The starting design is a nanobody that lays its CDR3 loop along a strand of the D-alanyl-D-alanine carboxypeptidase VanY and reaches the neighbouring helices. All structures and binding effects here are computed, not measured.

Target: MDRAPEGKWIEKNAWKYGFILRYPSDKTDVTGIQYEPWHIRYVGLPHSTIMQKMNLALEEYLNYLKEEESISASIEGKKYTMSYYRFFQNKTMDVEIPLNEFREISVNNMDGVIMTTSS

Starting design: QVQLVESGGGPVEAGGSLRLSCAASGRIRRTAEMAWFRQAPGKEREFLSVLYSAGRPASIADSVKGRFTMSRDPAKITVYLQMNGLKPEDTAVYYCAARRRLIFDGGDNQSQFDDWGQGTQVTVSS

Numbering runs sequentially along each chain, without an antibody scheme. Binder L102 and F104 make backbone hydrogen bonds to the target strand at S72 and S74, with the F104 ring among target I50, K53, M54, A73 and I75. In CDR1, R29 forms a salt bridge with target E68.

## Design 1

What do L102→F and D105→N do in CDR3?

Result: Predicted binding is weaker, with no reliable pose. L102 normally lies against target A73, while D105 hydrogen-bonds to the backbone of target E76 and G77. The bulkier ring or the lost charge could be responsible.

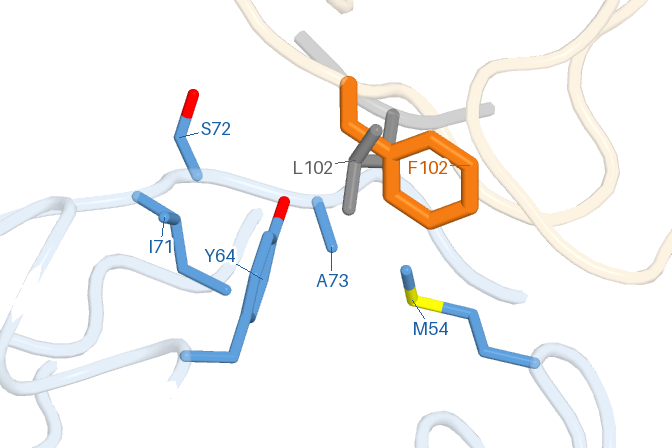
L102→F overlaid on the earlier pose near target S72 and A73, with old side chain gray, new orange and target blue. Only one of the repeated predictions is pictured each time, with dashes for its possible hydrogen bonds; the description keeps to bonds found in a majority of the models.

## Design 2

What about R30→G in CDR1 with R101→T in CDR3?

Result: The pair is expected to enhance affinity and enters the working design. Threonine keeps R101's contacts with target S72 and A73, adds S74, and removes a positive charge near target K79, plausibly easing repulsion. Position 30 makes no steady contact either way.

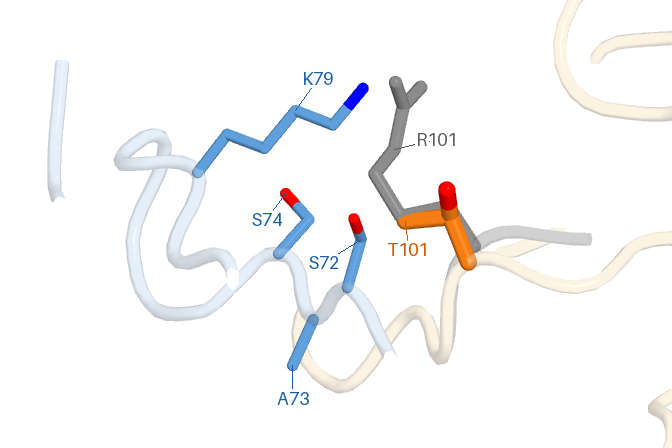
R101→T beside target S72, A73, S74 and K79.

## Design 3

How does A54→F in CDR2 fare with F104→N?

Result: A large loss is predicted, and the pose becomes uncertain. Binder A54 only grazes target M54, whereas F104 fills a largely hydrophobic pocket that small, polar asparagine probably suits poorly.

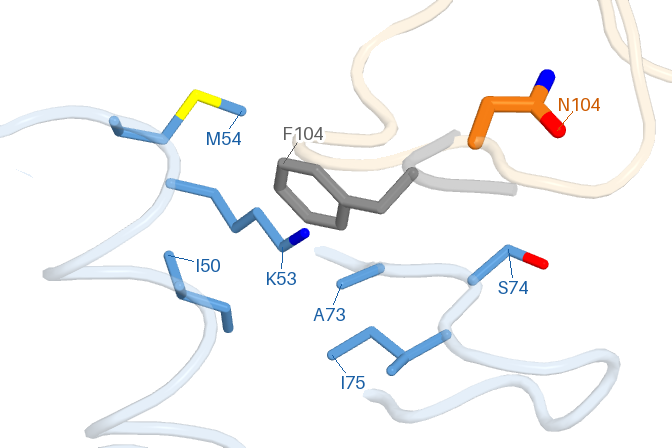
F104→N among target I50, M54 and I75.

## Design 4

What follows from A54→I and L102→N?

Result: These are expected to hurt, and no dependable pose emerges. Asparagine may be a poor substitute for leucine against nonpolar target M54 and A73, though isoleucine could also contribute.

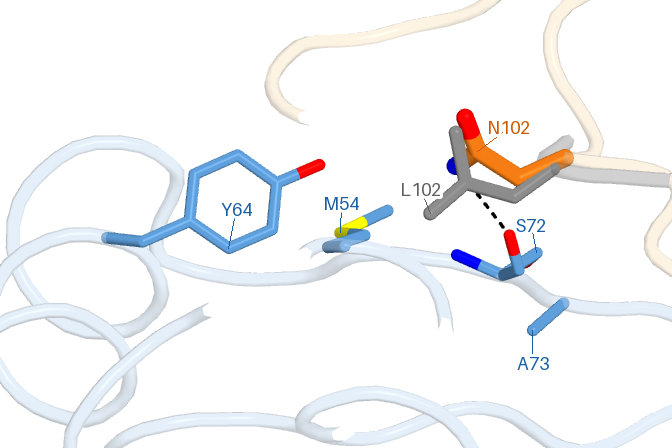
L102→N near target M54 and A73.

## Design 5

What happens with T31→A in CDR1 and S53→Y in CDR2?

Result: Predicted binding is about the same. Alanine gives up threonine's contact with target Y64, while tyrosine settles against both Y64 and M54, so the changes may offset each other.

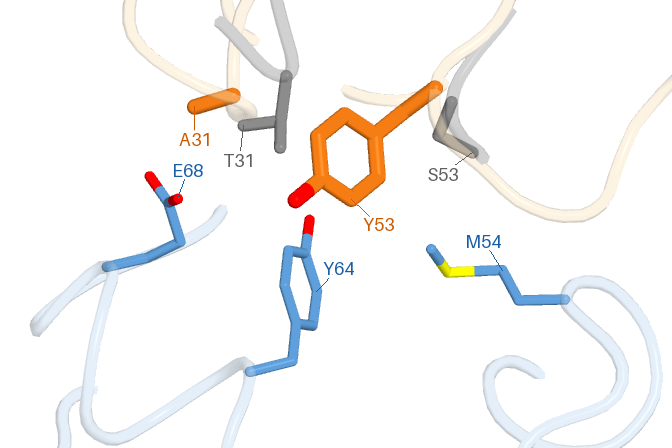
T31→A and S53→Y near target M54, Y64 and E68, with the old binder overlaid on the new pose.

## Design 6

What is the effect of R29→K with A54→Y?

Result: The predicted effect is neutral. Lysine trades the salt bridge with target E68 for a hydrogen bond to the E67 backbone. Tyrosine reaches target M54 and Y64, without a net benefit for the pair.

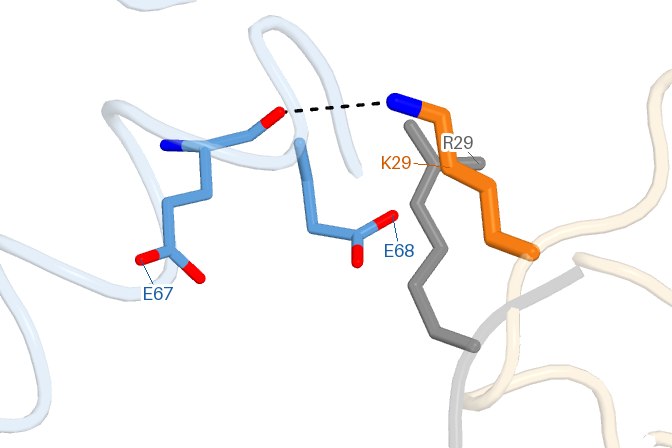
R29→K beside target E67 and E68.

## Design 7

How do R29→N and T101→S compare?

Result: Predicted binding is much weaker, and the pose is unresolved. Asparagine cannot form a salt bridge with target E68, and serine lacks a methyl group that may help threonine fit along S72 to S74.

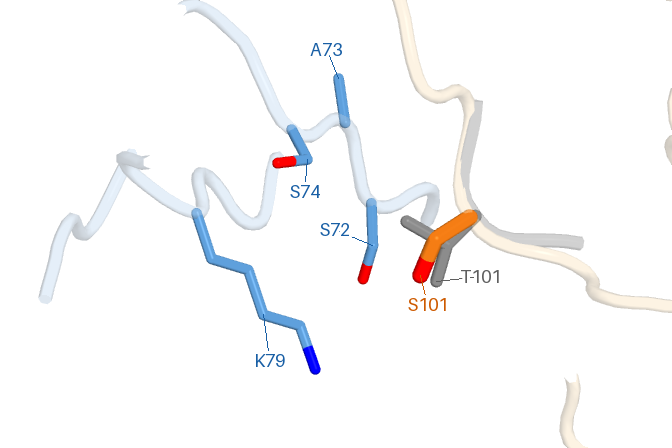
T101→S beside target S72, A73 and S74.

## Design 8

What do A54→Q and L102→Y bring?

Result: They are expected to reduce affinity. Glutamine only brushes the target. Tyrosine keeps the strand pairing and hydrogen-bonds to target Y64, but loses leucine's contact with M54. Binder T31 also leaves Y64, and D105 loses its bond to target G77, so one new hydrogen bond apparently does not compensate.

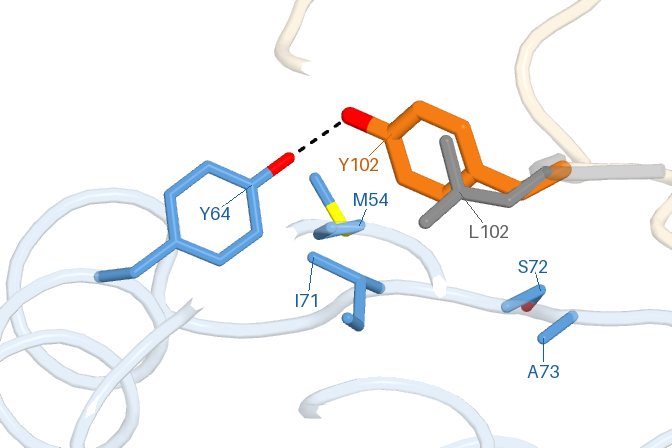
L102→Y near target M54, Y64 and A73.

## Design 9

What comes of R56→Q in CDR2 with F104→Y?

Result: The predicted effect is strongly negative, with no trustworthy pose. Binder R56 hardly meets target K53, so suspicion falls on tyrosine's hydroxyl, which may crowd the pocket or lack a partner there.

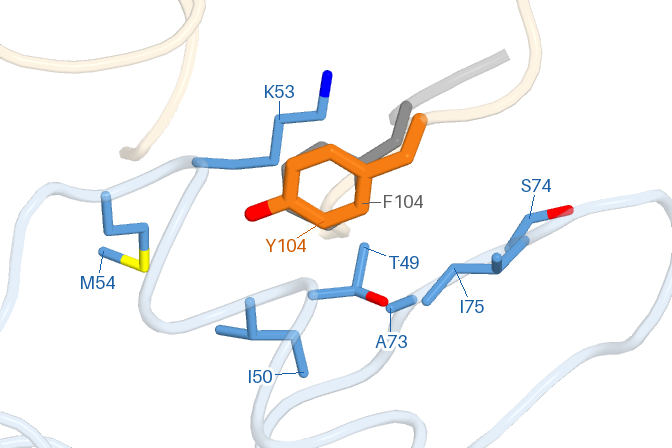
F104→Y among target I50, M54 and I75.

## Design 10

And Y52→F in CDR2 with F104→L?

Result: This is a predicted gain, and both join the working design. Leucine keeps the pocket hydrophobic and the S74 backbone bond intact, touching target T49 instead of M54. F52 only skims target K53. Elsewhere, binder R29 gains a salt bridge with target E69 and binder S53 bonds to Y64, while T31 and D105 each lose a contact. The interface may be settling differently as a whole.

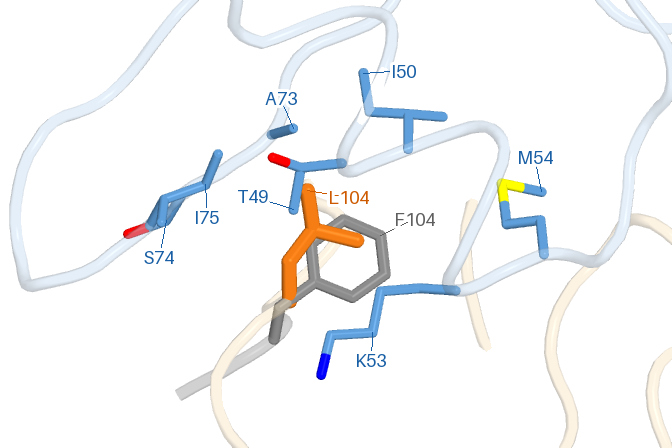
F104→L among target T49, I50, K53 and I75.

## Design 11

What do R56→K and D105→H change?

Result: A loss is predicted. Binder R56 now lies along target K53 to N55 and hydrogen-bonds to the K53 backbone, whereas lysine, with fewer donors, keeps only M54. Histidine drops aspartate's bond to target E76, and R29's salt bridge with E69 disappears.

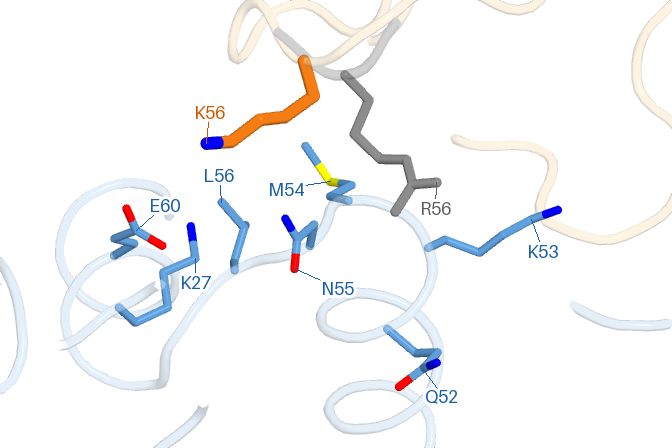
R56→K near target K53, M54 and N55.

## Design 12

How does CDR2 respond to A54→Y and P57→L?

Result: Predicted binding is stronger, and both are carried forward. Where alanine makes little contact, tyrosine rests against target L56, E60 and Y64 and hydrogen-bonds to N63 and the E60 backbone. Leucine adds contacts with target M54 and N55, although binder S53 loses its bond to Y64. Since A54→Y also appears in the neutral design 6, its value may depend on the accompanying residues.

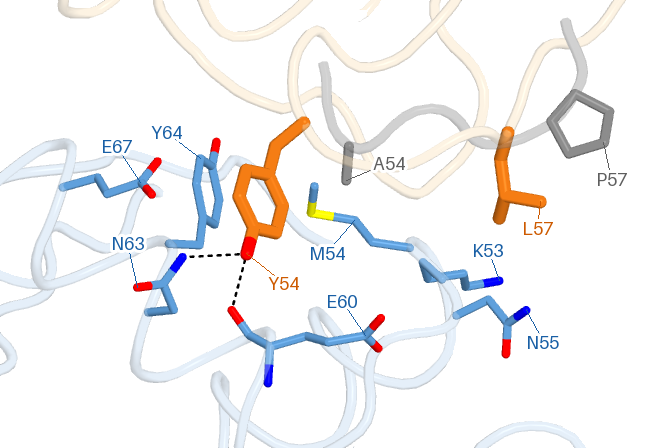
A54→Y and P57→L near target M54, N55, E60, N63 and Y64.

## Design 13

What about F52→L with T101→P?

Result: These are expected to hurt badly, leaving the pose in doubt. Proline restricts the backbone and may distort CDR3 where it pairs with the target strand. Leucine also replaces a ring that now rests on target M54.

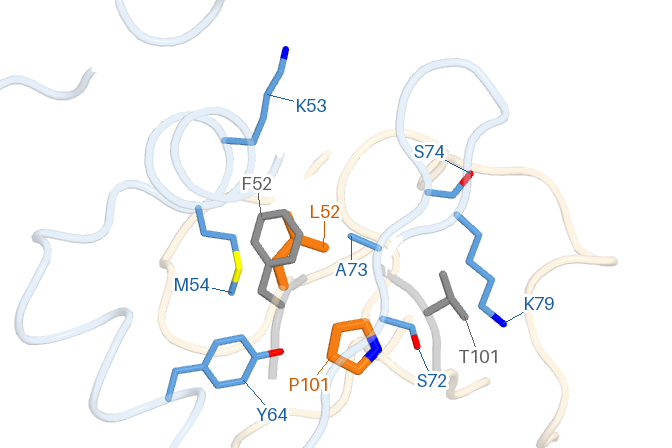
T101→P and F52→L overlaid on the earlier pose near target M54 and S72 to S74.

## Design 14

What do D105→G and N109→T do in CDR3?

Result: Little change in affinity is expected. Glycine loses aspartate's contacts with target I75 and E76, suggesting that they contribute little. Position 109 has no steady contact before or after.

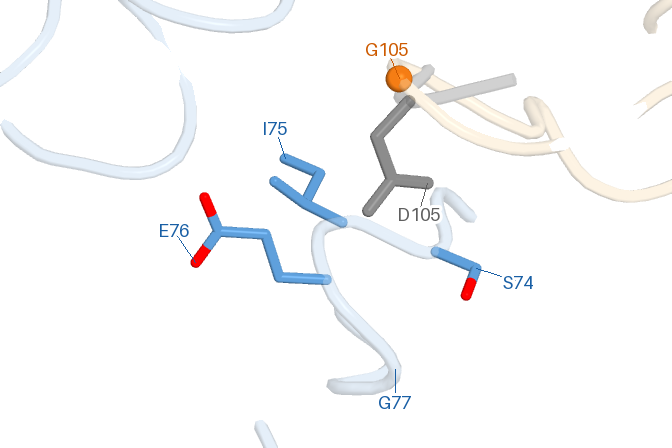
D105→G beside target I75 and E76.

## Design 15

How do T31→L and R100→H fare?

Result: Predicted binding holds level. Both sit at the fringe: L31 just reaches target E68, and H100, like arginine, only grazes target S72.

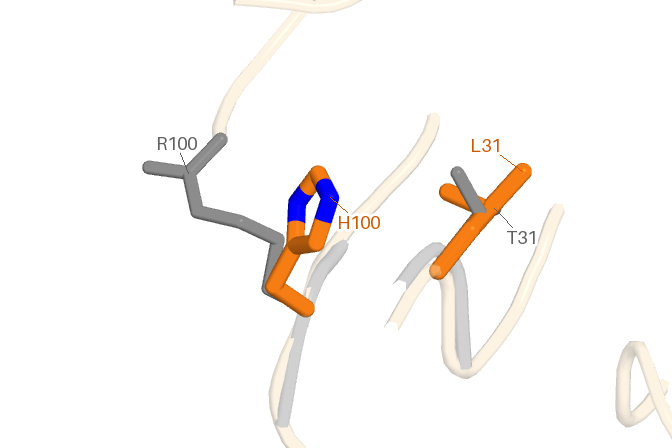
R100→H and T31→L, with no target residue close enough to draw.

## Design 16

What follows from L57→F and L104→H?

Result: Affinity is expected to fall sharply, with no convincing pose. Polar histidine probably fits poorly between target I50 and I75, and phenylalanine may be too bulky against target M54 and N55.

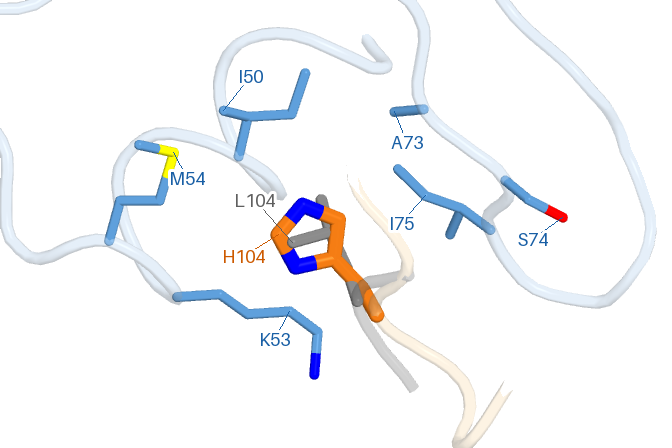
L104→H among target I50, K53 and I75.

## Design 17

What happens with Y54→E and L102→T?

Result: The predicted loss is large, and the placement is unclear. Glutamate removes the ring and could repel target E60, while threonine offers less nonpolar surface to target M54 and A73.

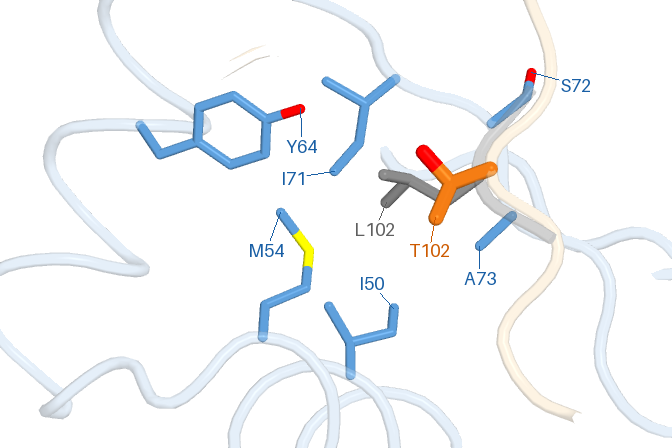
L102→T near target M54 and A73.

## Design 18

What is the effect of F52→V with Y54→I?

Result: Predicted binding is far weaker. Valine still touches target M54, and isoleucine meets M54, L56 and Y64, but the hydrogen bonds to E60 and N63 vanish. Hydrophobic contact alone seems insufficient here, though the smaller valine may share responsibility.

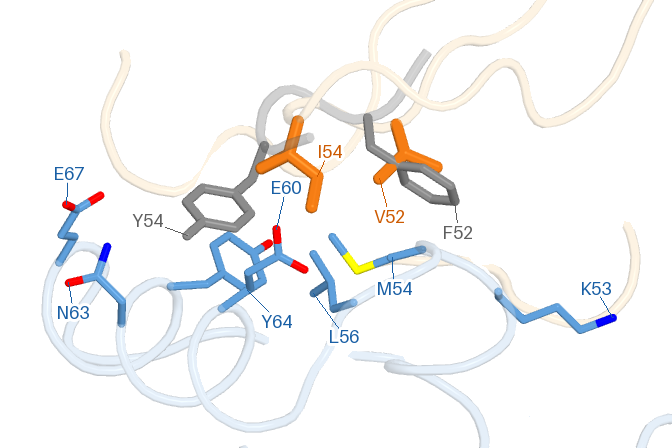
Y54→I and F52→V near target M54, E60, N63 and Y64.

## What the target wants

Design 12 is the best overall, with a confidently modelled interface and much stronger predicted binding than the start. It carries R30→G, Y52→F, A54→Y, P57→L, R101→T and F104→L.

Final design: QVQLVESGGGPVEAGGSLRLSCAASGRIRGTAEMAWFRQAPGKEREFLSVLFSYGRLASIADSVKGRFTMSRDPAKITVYLQMNGLKPEDTAVYYCAARRTLILDGGDNQSQFDDWGQGTQVTVSS

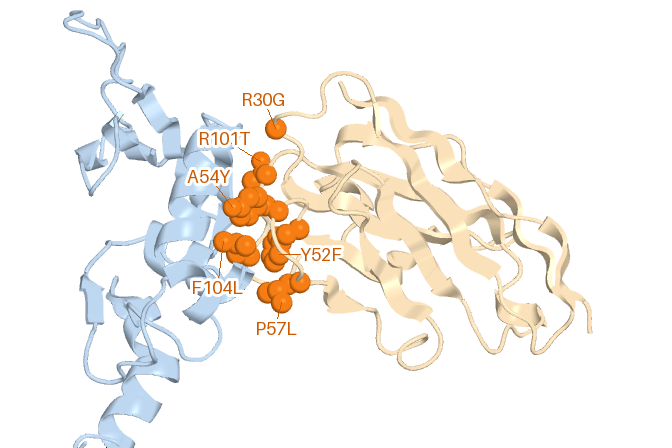
The final complex, with target pale blue, binder pale orange and changed side chains as orange spheres.

Replacements come in pairs, so individual preferences are inferences. The predictions favor a CDR3 whose backbone pairs with target S72 and S74, with uncharged threonine at 101 near target K79, leucine at 102 against M54 and A73, and a nonpolar residue at 104, preferably leucine, between I50 and I75.

In CDR2, they favor phenylalanine at 52 and leucine at 57 around target M54, and tyrosine at 54 to combine ring packing with hydrogen bonds to E60 and N63. A positive residue at binder 29 suits acidic target E68 and E69. Binder positions 31, 100 and 109 look tolerant, as does glycine at 105.

The predictions argue against polar groups at 104, aromatic or small polar residues at 102, proline or serine at 101, and giving up the established tyrosine at 54.